Client: The target is an Activator of Hsp90 ATPase homologue 1/2-like C-terminal domain-containing protein from Pseudomonadota: MNVMMKPAGSELILTRDLRAPRERVFAAWTHVEQASAWWVPRDFAPLSCEMDVRPGGAWRRRMRAPDGAVILKHGVYREVVAPERLVFTYITENAAGIVDPETLVSLSFVDLGGGRTRLTLWHSRFETESSRDDHRGGWAGCLERFASFIETD

The starting nanobody, numbered sequentially, is: QVQLQESGGGLVQAGGSLRLSCAASGRTSSIFAMGWFRKAPGKEREFVAAIIFVDDSTYYADSVKGRFAFSRDNAKNTVYLQMNSLKPEDTAVYYCVAQRAPVEYGDREEDYDYWGQGTQVTVSS

Consultant: All structures and binding outcomes here are computed predictions, not measured results.

Client: What does S30R/Y59L do?

Consultant: It ranks lower than the starting design, our reference. The binder's Ser30, in CDR1, only grazes target Glu84 and Arg85, while Tyr59, in CDR2, rests against target Met4 and Met5. Leucine may cover those methionines less well, but the variant has no reliable pose to check.

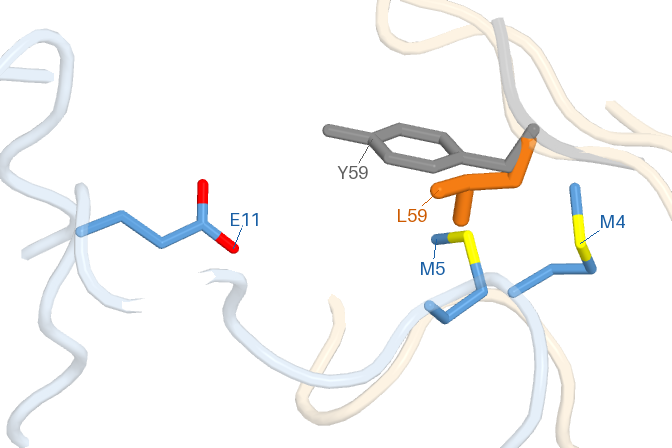
Y59L overlaid on the reference pose near target Met4, Met5 and Glu11, with the old side chain gray, the new orange and target residues blue. Dashes in these pictures mark polar contacts in a single prediction; the text follows the consensus of the predictions, so the two can differ.

Client: What about Q99M/D107Y?

Consultant: Predicted binding improves, making this the reference. In CDR3, Asp107's hydrogen bond to the target's Asn2 backbone gives way to tyrosine packing against Met1 and Val3. Binder Ile52 also gains target Met5. A ring plausibly suits this greasy N-terminal segment, though Met99, without lasting target contact, could contribute indirectly.

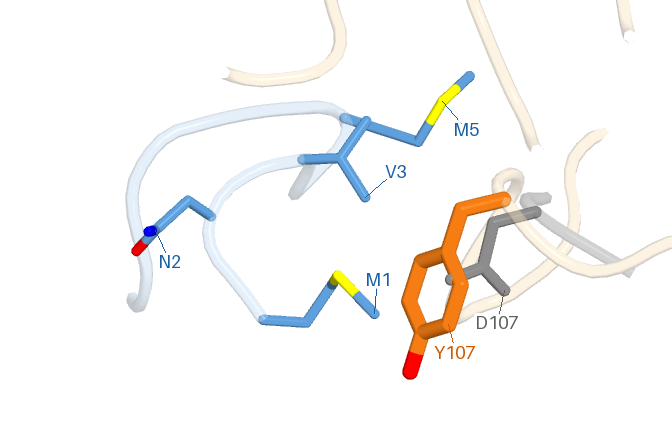
D107Y beside target Met1, Asn2, Val3 and Met5.

Client: And S29V/E104F?

Consultant: The calculation strongly disfavors it, and the pose is uncertain. Binder Ser29 hydrogen-bonds to target Glu84, which valine's side chain cannot do. Binder Glu104 only brushes target Ile13, but its replacement may matter too.

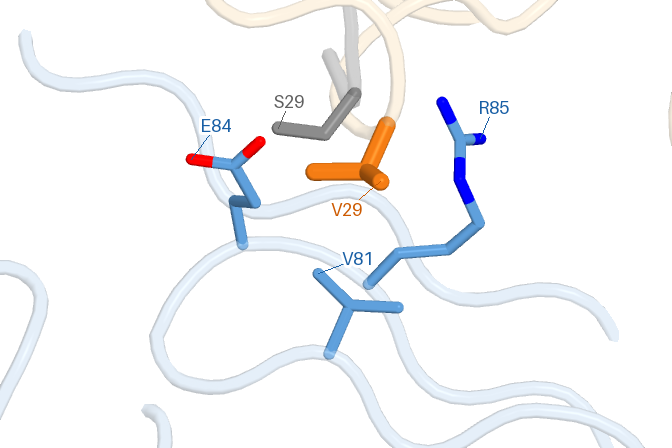
S29V near target Val81, Glu84 and Arg85.

Client: How does D55S/Y107R fare?

Consultant: It ranks far lower, with no dependable pose. Serine cannot keep binder Asp55's salt bridge to target Lys6, and arginine puts a charge where Tyr107 meets the target's nonpolar Met1 and Val3. Either could hurt.

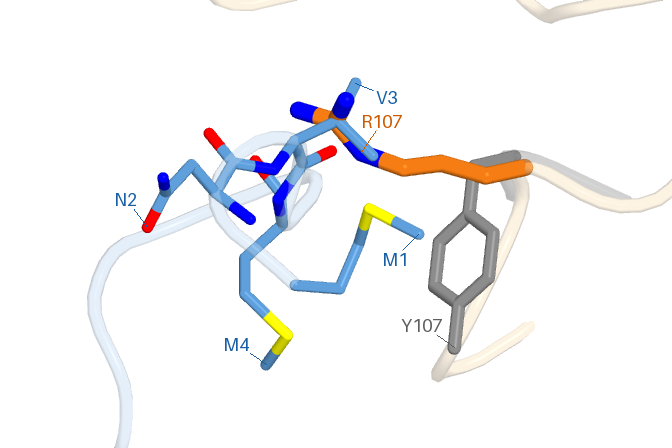
Y107R overlaid on the reference pose near target Met1, Asn2, Val3 and Met4.

Client: What happens with Y105N/G106R?

Consultant: It outperforms in silico and becomes the reference. Both old CDR3 residues merely skim target Met5. Asn105 finds no steady partner, but Arg106 forms a salt bridge with target Glu11, and Tyr107 gains Met5. These gains may outweigh the contacts lost between binder Ser30, Ile52 and Tyr59 and target Glu84, Met5 and Met4, respectively.

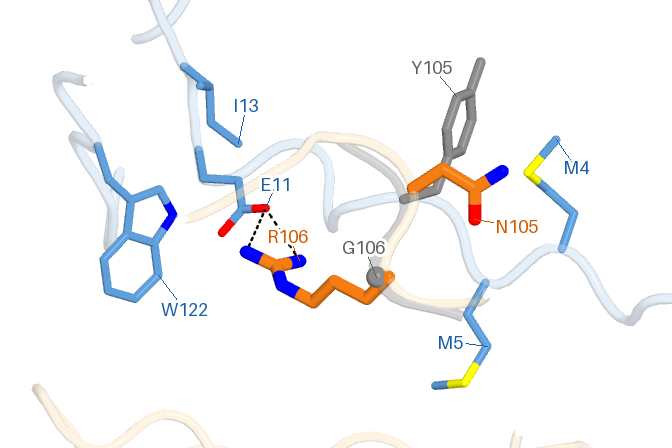
Y105N/G106R near target Met4, Met5, Glu11, Ile13 and Trp122.

Client: And I31L/R100A?

Consultant: Predicted binding is greatly reduced, and no pose is trustworthy. Binder Ile31 has a backbone hydrogen bond to target Arg85, and Arg100 lies against target Val110. Alanine probably falls short of that valine, while leucine might shift CDR1.

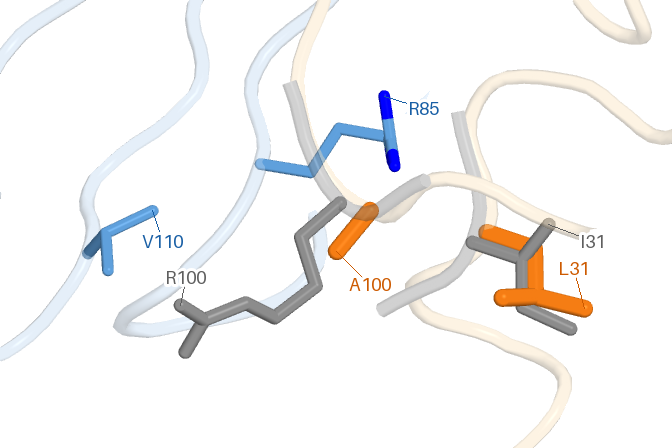
I31L/R100A with target Arg85 and Val110.

Client: What about S29D/Y59F?

Consultant: This one ranks lower. Binder Asp29 keeps the backbone hydrogen bond to target Arg85, but replaces serine's bond to Glu84 with a nearby like charge, probably repulsive. Binder residue 59 loses its hydroxyl, trading a faint touch on target Glu11 for one on Met5.

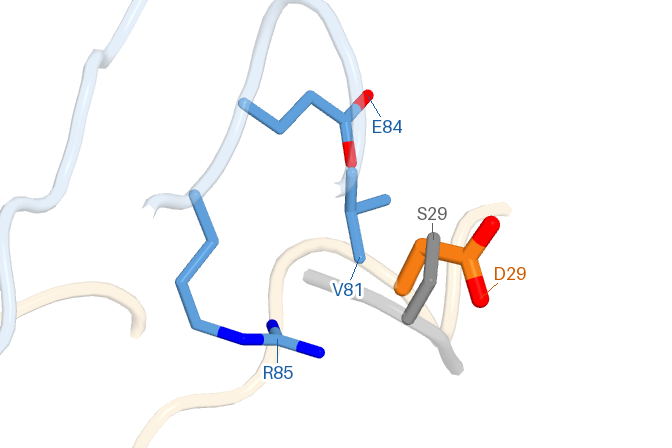
S29D beside target Val81, Glu84 and Arg85.

Client: How about F32V/E104Y?

Consultant: It underperforms badly in silico, leaving the pose unresolved. The binder's Phe32 sits against target Trp122, and valine likely cannot replace that aromatic surface. Tyrosine also adds bulk at binder position 104, near target Ile13, so the cause is ambiguous.

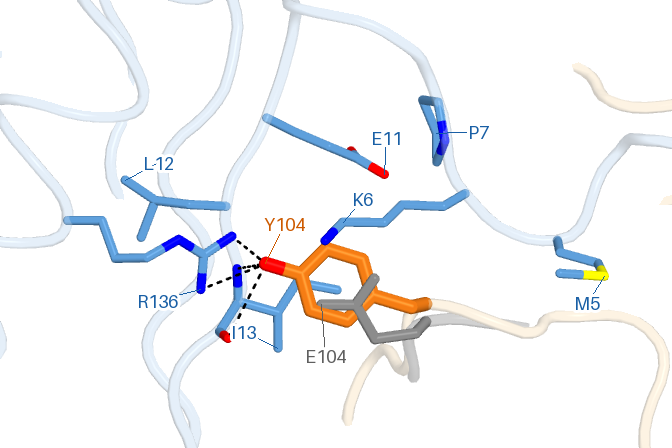
E104Y near target Glu11, Leu12, Ile13 and Arg136.

Client: And D55K/N105W?

Consultant: It is heavily disfavored by the calculation. Binder Asp55 now lightly touches target Leu104, Trp122, Ser124 and Arg125, while Asn105 has no stable contact. Lysine might repel Arg125, or tryptophan might crowd CDR3, but without a credible pose these remain guesses.

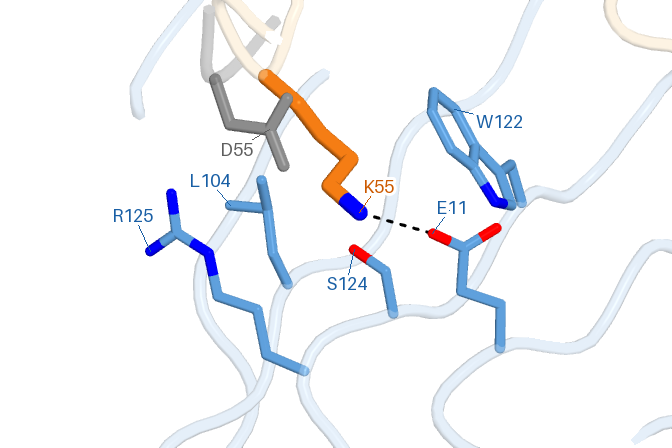
D55K near target Leu104, Trp122, Ser124 and Arg125.

Client: What does S30R/E104Y give?

Consultant: A large drop in predicted binding. Binder Tyr104 goes beyond glutamate's faint contact, packing against target Leu12 and Ile13 and hydrogen-bonding to Arg136 and the Ile13 backbone. Binder Arg106 also gains target Met5. However, Arg30 brings positive charge near target Arg22. Repulsion may contribute, and added contacts evidently guarantee nothing.

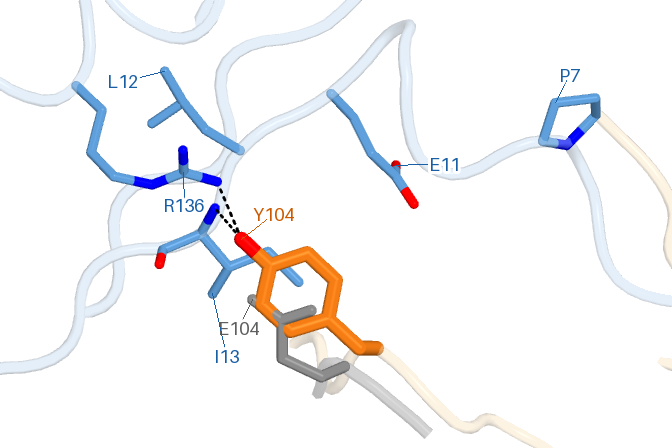
E104Y with target Leu12, Ile13 and Arg136.

Client: And D55S/Y107F?

Consultant: It underperforms in silico. Binder Phe107 still nestles among the target's methionines, but lacks Tyr107's Val3 contact and hydrogen bond to the Met4 backbone. Ser55 stays marginal, and neighboring Val54 loses target Leu104. The hydroxyl may matter, though it is not removed in isolation.

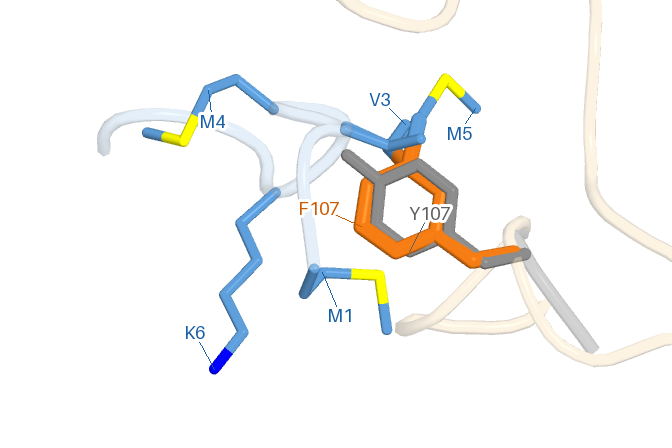
Y107F among target Met1, Val3, Met4 and Met5.

Client: What about S30N/I52L/D55Y?

Consultant: The ranking falls sharply, with no convincing pose. Of these binder residues, only Ile52 makes firm contact, against target Trp122. Leucine's different branching or a bulky tyrosine nearby could spoil that fit, and Asn30 cannot be excluded.

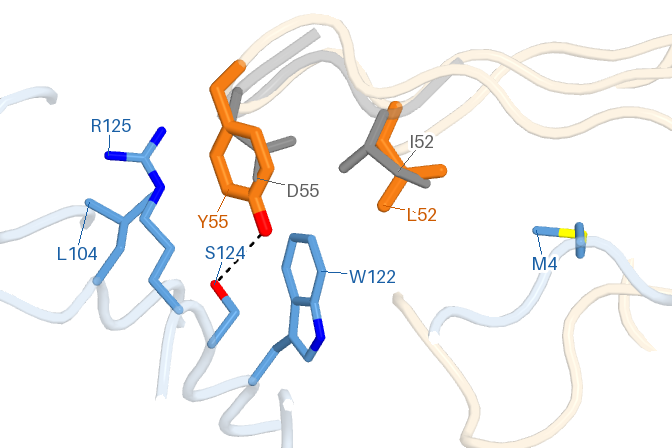
I52L/D55Y near target Leu104, Trp122 and Arg125.

Client: How does R100V/A101S compare?

Consultant: Predicted binding is reduced. Binder Val100 gives up arginine's packing on target Val110 and just grazes Ser108, while residue 101 remains peripheral. The binder also loses Ile31's bond to target Arg85 and Pro102's contact with Trp122. A salt bridge from Asp55 to target Arg125 apparently fails to compensate.

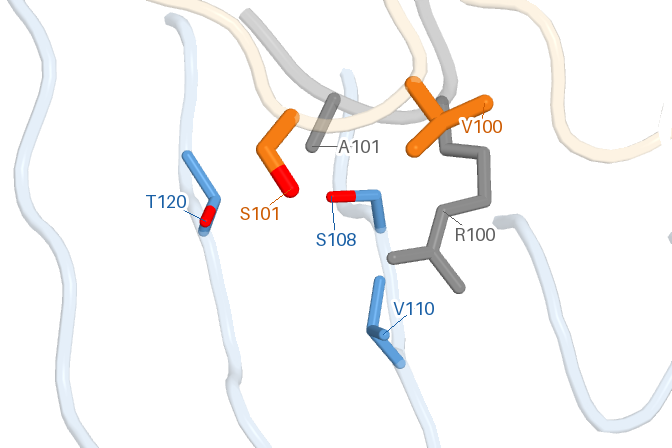
R100V/A101S beside target Ser108, Val110 and Thr120.

Client: And V103G/R108S?

Consultant: The calculation favors it, so it becomes the reference. Before and after, binder residue 103 only brushes target Ile13, and 108 has no steady contact. Binder Arg100 gains a backbone hydrogen bond to target Ser108. Smaller side chains may let CDR3 settle, but direct contacts explain little.

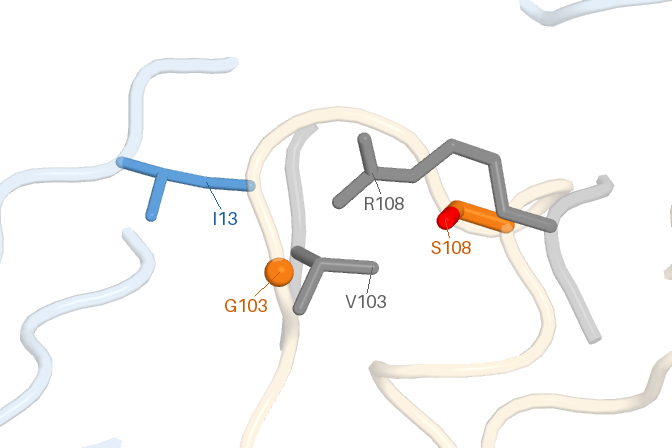
V103G/R108S with target Ile13.

Client: What happens with F53L/E110D/Y112L?

Consultant: It ranks far higher and is the new reference. None of the old residues holds a target contact. Leu53 still makes none, but Asp110 now meets target Met1 and Leu112 meets Met4. Binder Phe37, Ala50 and Asp55 gain target Met4, Met5 and Trp122, respectively. Better burial of the methionines plausibly outweighs losing Pro102's Trp122 contact and Arg106's salt bridge, though no single mutation can be credited.

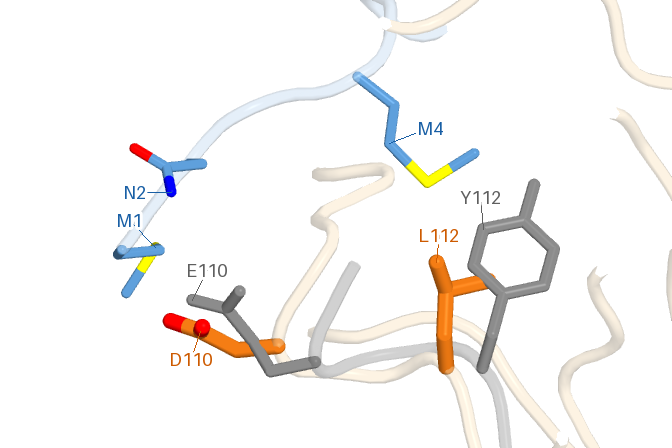
E110D/Y112L beside target Met1, Asn2 and Met4.

Client: And F32V/Y59R?

Consultant: Predicted binding falls steeply, and the pose is unreliable. The binder gives up Phe32's ring against target Trp122, plus Tyr59, which now contacts target Met5 and hydrogen-bonds to Glu11. Arginine could in principle pair with Glu11, but nothing suggests a rescue.

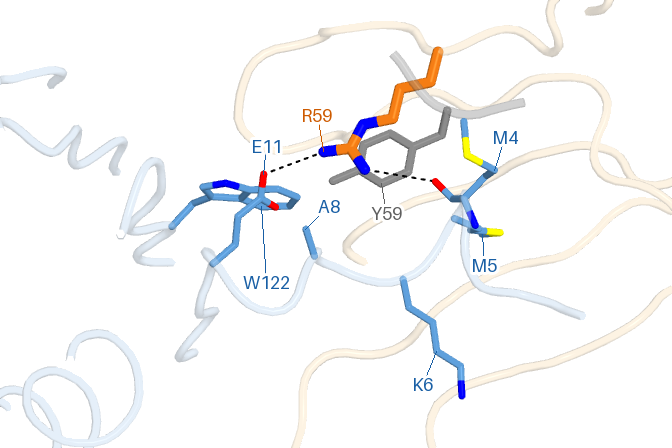
Y59R near target Met4, Met5, Glu11 and Trp122.

Client: What about S29Y/S30I?

Consultant: It ranks much lower, without a well-defined pose. Binder Ser29 bonds to target Glu84, and Ser30 skims Glu84 and Arg85. Bulky replacements probably fit this charged patch poorly.

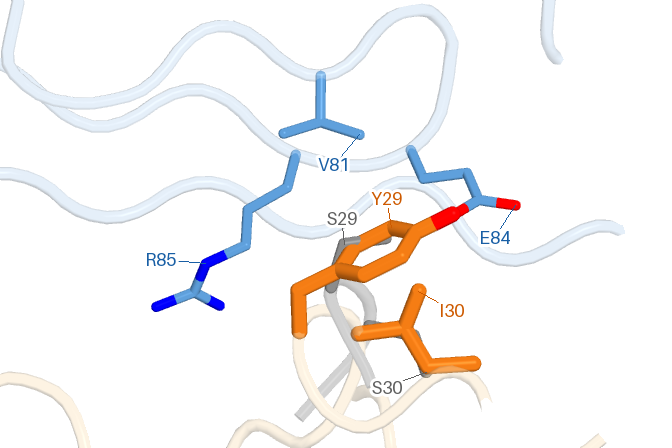
S29Y/S30I near target Val81, Glu84 and Arg85.

Client: Which design is best overall, and what does this target want?

Consultant: The design combining Q99M/D107Y, Y105N/G106R, V103G/R108S and F53L/E110D/Y112L ranks far above the start, with a confidently predicted interface: QVQLQESGGGLVQAGGSLRLSCAASGRTSSIFAMGWFRKAPGKEREFVAAIILVDDSTYYADSVKGRFAFSRDNAKNTVYLQMNSLKPEDTAVYYCVAMRAPGENRYSEDDLDYWGQGTQVTVSS

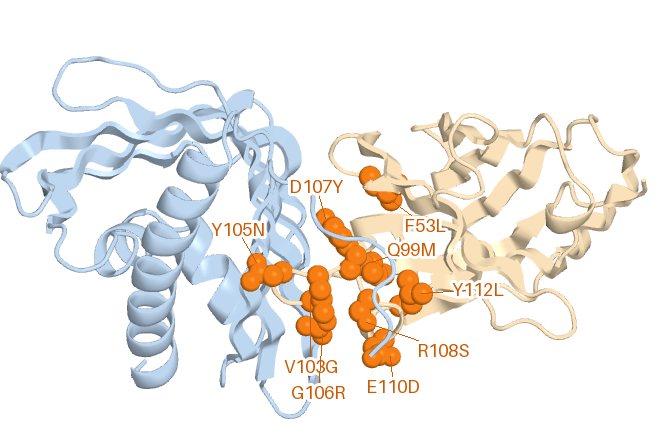
The final complex, with the target pale blue, the binder pale orange and mutated side chains as orange spheres.

The predictions favor hydrophobic cover for the target's Met4 and Met5, supplied by binder Phe37, Phe47, Ala50, Tyr59, Tyr107 and Leu112. Tyrosine suits positions 59 and 107, combining packing with hydrogen bonds to target Glu11. Around target Trp122, they favor aromatic Phe32 and branched Ile52 and Val54, with Arg100's long side chain reaching target Val110.

Polar contacts complete the modelled interface. Binder Arg27 and small Ser29 engage target Glu84, Glu104 pairs with target Arg16, and the CDR3 backbone bonds to target Asn2, Met4 and Ile13.

The predictions argue against bulk at binder positions 29 and 30, like charges near target Glu84 or Arg22, aromatics at binder position 104, and shrinking Phe32 or Arg100. Since every variant combines mutations, each single-position preference remains an inference.